The target is a heterokaryon incompatibility domain-containing protein from Sordariomycetes.

Target sequence: MRLVNALTYQIHEFLDHSVEDYAILSHTWDEEECTLRDMSGPDVELQKGYTKIKFCCEQAIADGLNWVWVDTCCIDKTSTAELSEAINSMFRWYSNAKVCYAYLADVIDKDEFASSRWFTRGWTLQELIAPKAIRFYSYDWNLLGSKAELKGVL

Starting binder sequence: SKEAIERYRKLVRELFSVADKLHAGPSEEDNKRLNSILKQLDVVEDELSEQDIRDVKLEELREYFKYQ

Computed backbone of the complex, before any changes:
Amino acid sequence: MRLVNALTYQIHEFLDHSVEDYAILSHTWDEEECTLRDMSGPDVELQKGYTKIKFCCEQAIADGLNWVWVDTCCIDKTSTAELSEAINSMFRWYSNAKVCYAYLADVIDKDEFASSRWFTRGWTLQELIAPKAIRFYSYDWNLLGSKAELKGVL
Amino acid sequence: SKEAIERYRKLVRELFSVADKLHAGPSEEDNKRLNSILKQLDVVEDELSEQDIRDVKLEELREYFKYQ
């Protein structure tokens, strides 16, 4: 399992049973995402998908966590074997995370929560139900609420 | 179609059921079932409009959260 160091943005590999506490990102993909290769390359901060990784890492540090998992940069999607293993492990990885940050890039406030593209495609049901703790963030990373607080808005 | 929507809803309910089992304890068999359901959901989602997908997900989440 690969994790991003939230202070250095460097990627480290761990055995699943030996991982430290980590935060995990739930997000919808855009046209350009920051990949595993991009994270080790020059000018990573110029990548279109960098902003959500920065938000996630800064929030993890604020929550006392040194490690973050993001599917776009923690999985080598050029390896068929690694991609298959990651898919089979995702429920466990979301379940074992200390907290899940759900980034709703198309949401300004709570009134727009149910309209988010986050609900229409991908494996967002797994990402919602597997974590024990989930917090939702607006497009500019303002806290919208936890799962319990957003039940009333649903 | 109505049949596709109801097949999707049933799969979502099955997903929640298997997830509750996995939270109670790790199981390789339950994890295989979960991943099978996720693949089936993906296939049915190709038959549905985005609005139908959103409506079913929100309806089923509202019911699921009442009992958490």

Every structure and binding outcome here comes from computational prediction, and none has been measured.

The first trial makes the replacement L22S in the starting binder, which serves as the reference until a variant improves on it. The predicted effect is reduced engagement with the target. Binder L22 rests against the aromatic ring of target F91, whereas the serine variant cannot be placed with confidence, so its contacts are unknown. A small polar side chain is probably a poor cover for this nonpolar surface.

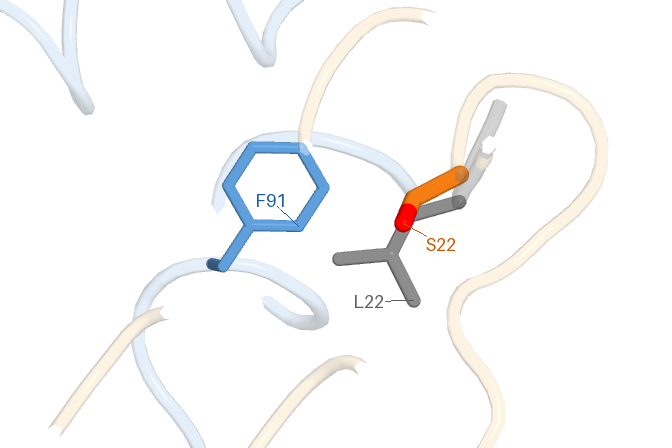
L22S is shown beside target F91, with the old side chain in gray, the new one in orange and the target residue in blue. Only one of the repeated predictions is pictured each time, with dashes for its possible hydrogen bonds; some don't hold up in repeat predictions, and the text doesn't count them.

If the binder takes on F65N, its engagement is predicted to be preserved. F65, in helix 3, lies against target L128, K147, K151 and L154, and its backbone hydrogen-bonds to K151. Asparagine only grazes the last three of these residues. Since so much contact can go at no evident cost, the ring seems to contribute little. The reference keeps F65.

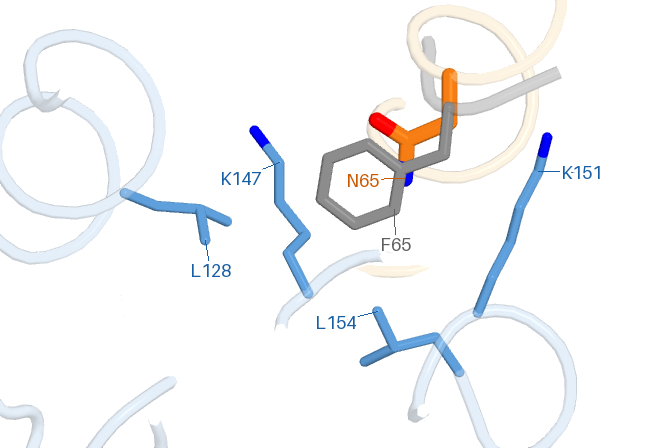
F65N is shown with target L128, K147, K151 and L154.

E45M, when compared with the reference, produces looser predicted binding. The glutamate in binder helix 2 just brushes target R121 and G122. Methionine sits more closely against both, and binder K57 gains a hydrogen bond to target T124. The added contact does not explain the decline, but removing a negative charge beside an arginine might. E45 stays.

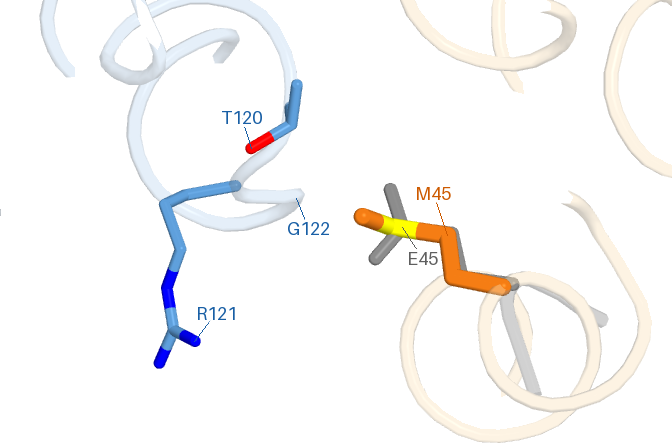
E45M is shown with target T120, R121 and G122.

The predicted effect of H23F is a reduction in engagement. H23, in helix 1, touches target F91 and A130 and hydrogen-bonds to the backbone of I129 and A130. Phenylalanine lies against all three residues, but its ring has no polar atoms to make those bonds. Binder L15 also loses touch with target I129. Extra nonpolar contact apparently cannot compensate for leaving the target backbone without its partner, and the histidine is retained.

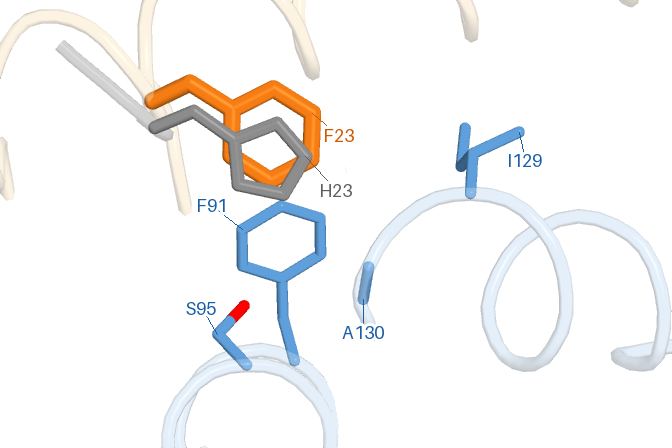
H23F is shown with target F91, S95, I129 and A130.

With R62K, the binder is expected to engage the target about as well as before. The arginine in helix 3 leans on target L154 and hydrogen-bonds to its backbone. Lysine keeps the packing without the bond, which suggests that the bond is dispensable when a long, positively charged side chain remains. The reference is unchanged.

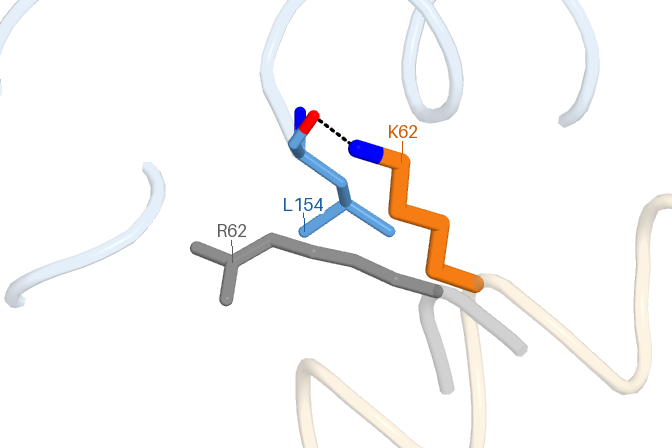
R62K is shown with target L154.

R54Y in helix 3 gives predicted binding equivalent to that of the reference. The arginine rests on target S115, while tyrosine also reaches T120 and hydrogen-bonds to the backbone of A114. Binder K57 gains a bond to the target T120 backbone, and binder Y64 meets target I129. Meanwhile, binder L58 trades target A114 and F119 for L154. These gains and losses may cancel, and R54 stays.

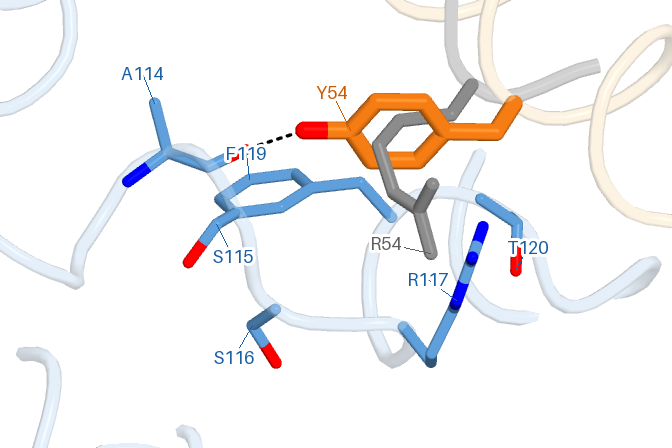
R54Y is shown with target A114, S115, S116, R117, F119 and T120.

The modelled effect of L58W leaves engagement comparable to the reference. L58, in helix 3, sits against target A114 and F119. Tryptophan keeps both, extends to L150 and L154, and hydrogen-bonds to the A114 backbone. Binder F65 also reaches target L150. The contacts alone do not explain why this broader footprint brings no benefit, and the replacement is not kept.

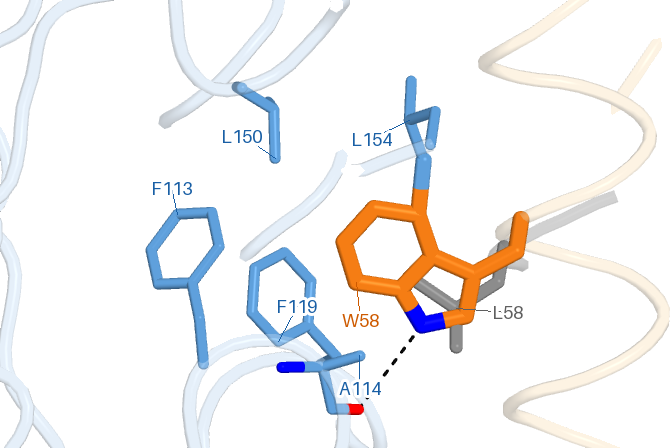
L58W is shown with target F113, A114, F119, L150 and L154.

If the binder takes on L58H, its engagement is predicted to be enhanced. Histidine keeps the leucine's contacts with target A114 and F119, adds L154, and hydrogen-bonds to the A114 backbone. Binder L61 now meets target L154, while binder F65 gains L150 but gives up K147 and its backbone bond to K151. Tryptophan also bonds to A114, so that bond cannot be the whole explanation. The smaller ring may supply it with less need to accommodate bulk. This variant becomes the reference.

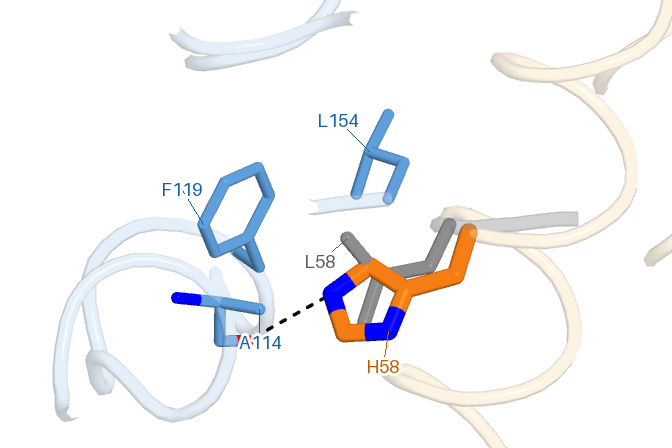
L58H is shown with target A114, F119 and L154.

K32A, when compared with the new reference, produces equivalent predicted binding. Neither lysine nor alanine at this helix 2 position makes a lasting contact with the target, which is consistent with a site outside the interface. K32 remains.

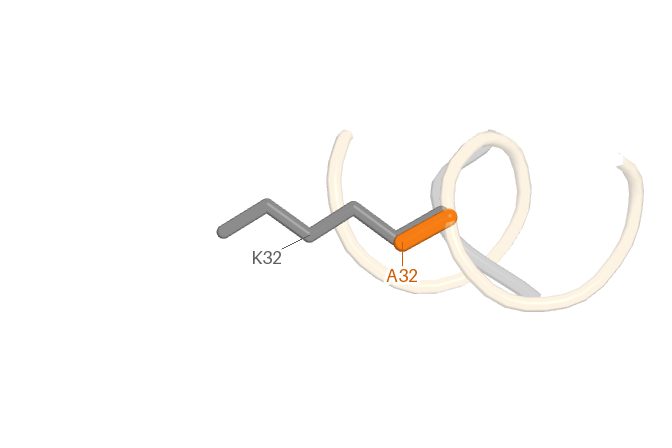
K32A is shown with no target residue near enough to be drawn.

The predicted effect of E50P on engagement is neutral. The glutamate in helix 3 lies against target T120, which proline hardly reaches. That contact appears to matter little. Proline often disrupts helices, but it may be tolerated here because the position is near the start of one. The reference keeps E50.

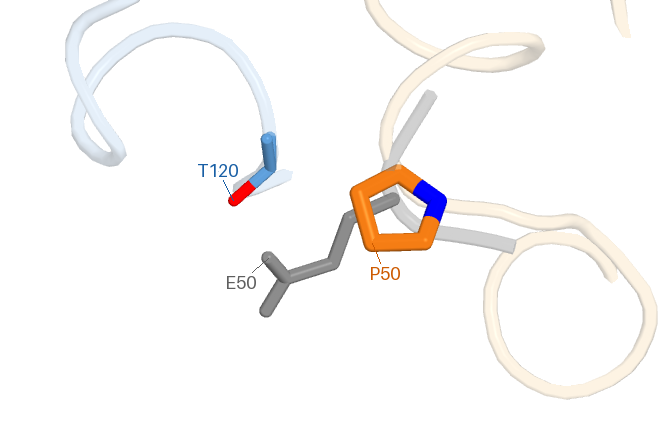
E50P is shown with target T120.

If the binder takes on R62I, its engagement is predicted to be severely impaired. In the current reference R62 simply rests on target L154. Isoleucine does the same, and binder F65 regains target K147, so the contacts do not account for the fall. Given the earlier tolerance of lysine, the position may need positive charge or a long, flexible side chain. Isoleucine has neither, and it branches close to the helix backbone. R62 stays.

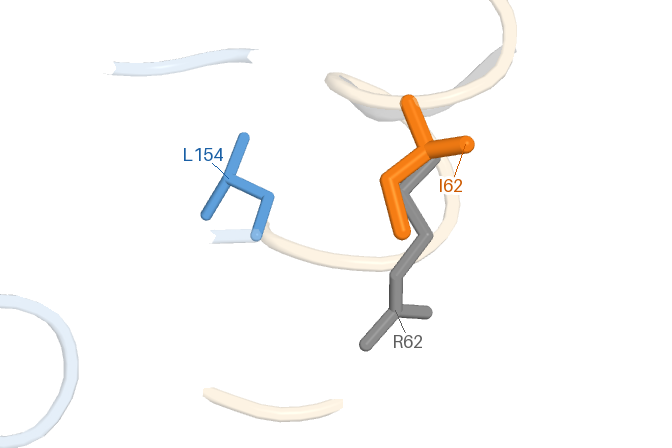
R62I is shown with target L154.

F65W yields predicted binding on a par with the reference. Phenylalanine now touches target L150, K151 and L154, and tryptophan adds L128 and K147. Binder R54 also reaches target F119. With neither asparagine nor tryptophan shifting the outcome, position 65 seems fairly indifferent to size. The replacement is not carried forward.

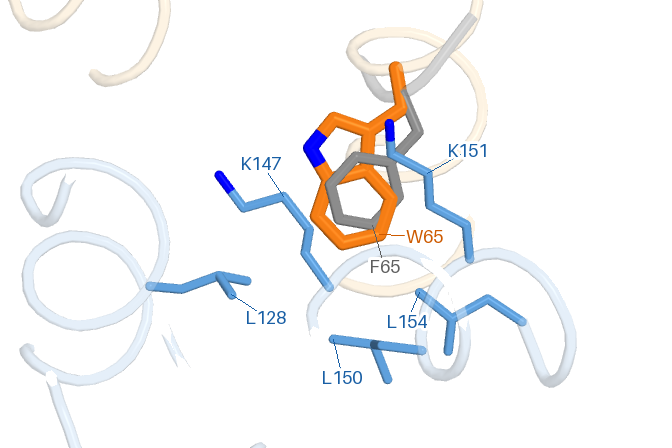
F65W is shown with target L128, K147, L150, K151 and L154.

The predicted effect of L15F is improved engagement. In the reference, this helix 1 leucine touches only target L125, whereas phenylalanine spans L125, Q126 and I129. Binder H23 gains target I129 and binder F65 regains K147, although binder A19 loses I129 and binder L61 loses L125. The broad ring probably covers this largely hydrophobic face of the target helix more fully. L15F joins L58H in the reference.

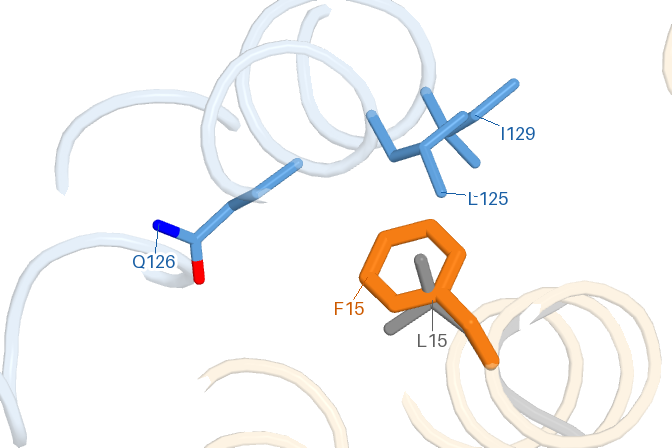
L15F is shown with target L125, Q126 and I129.

With K57Y, the binder's engagement is expected to be enhanced. The lysine in helix 3 lies against target F119 and L125 and hydrogen-bonds to the backbone of F119 and R121. Tyrosine keeps the packing and bonds instead to T124 and the L125 backbone. In helix 2, binder L41 meets target G122 and binder E45 forms a salt bridge with target R121. Binder R62 and F65 lose target L154 and K147, respectively. A ring tipped with a hydroxyl plausibly suits a site where nonpolar side chains adjoin polar groups. K57Y is added to the reference.

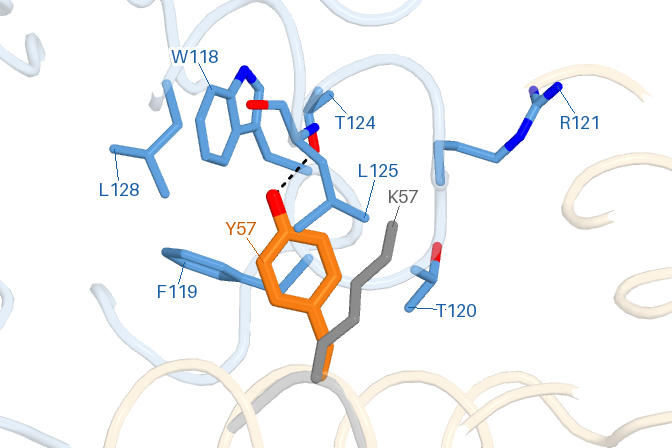
K57Y is shown with target W118, F119, T120, R121, T124, L125 and L128.

I53A, when compared with this reference, produces equivalent predicted binding. Alanine still touches target T120 from helix 3, as isoleucine does, though binder E50 loses its contact with that threonine. The bulk of isoleucine seems unnecessary here, but removing it offers no gain, and I53 stays.

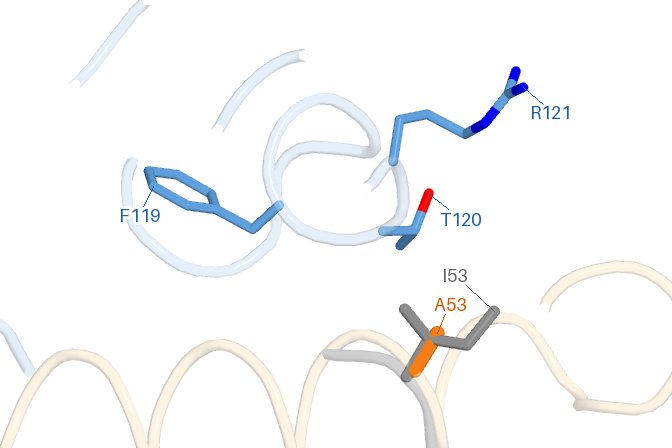
I53A is shown with target F119, T120 and R121.

The modelled effect of L34K leaves engagement comparable to the reference. L34, in helix 2, rests on target F91. Lysine keeps that contact and also touches and hydrogen-bonds to Q126, while binder E50 gains packing against target R117. The lysine's hydrocarbon stem may stand in for leucine, with the new bond offsetting the cost of bringing a charge into the interface. L34 is retained.

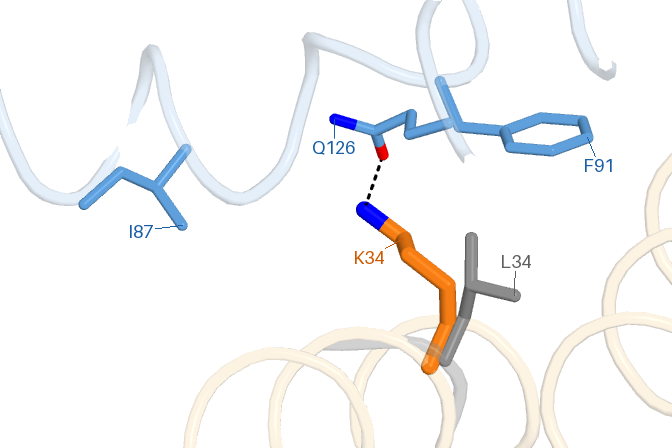
L34K is shown with target I87, F91 and Q126.

The best design overall carries L15F, K57Y and L58H. It is predicted to bind far better than the starting binder, and its interface is modelled with confidence.

Final binder sequence: SKEAIERYRKLVREFFSVADKLHAGPSEEDNKRLNSILKQLDVVEDELSEQDIRDVYHEELREYFKYQ

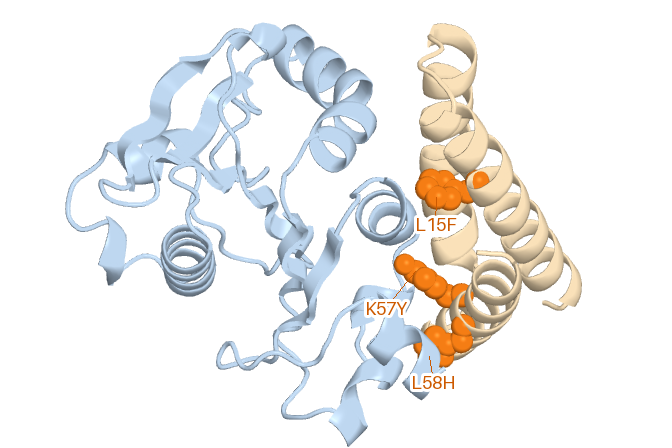
The whole final complex is shown with the target in pale blue, the binder in pale orange, and the side chains that differ from the start as orange spheres.

The predictions favor a binder that covers the target's hydrophobic F91, F119, L125 and I129 while pairing with the polar groups beside them. In helix 1, this means an aromatic ring at position 15 against target L125 and I129, leucine at 22 against F91, and histidine at 23 to bond with the backbone of I129 and A130. In helix 3, it means tyrosine at 57, combining packing with bonds to target T124 and L125, and a compact polar ring at 58 beside A114 and F119. Binder position 45 is best left acidic near target R121, and position 62 long and basic.

The replacements to avoid, by these predictions, are a small polar residue at binder position 22, a purely nonpolar ring at 23, methionine at 45 and, above all, isoleucine at 62. Positions 32, 34, 50, 53, 54 and 65 tolerate the replacements tried without a predicted gain. A larger footprint alone does not reliably help: the favored side chains appear to match both the shape and the polarity of the surface they cover.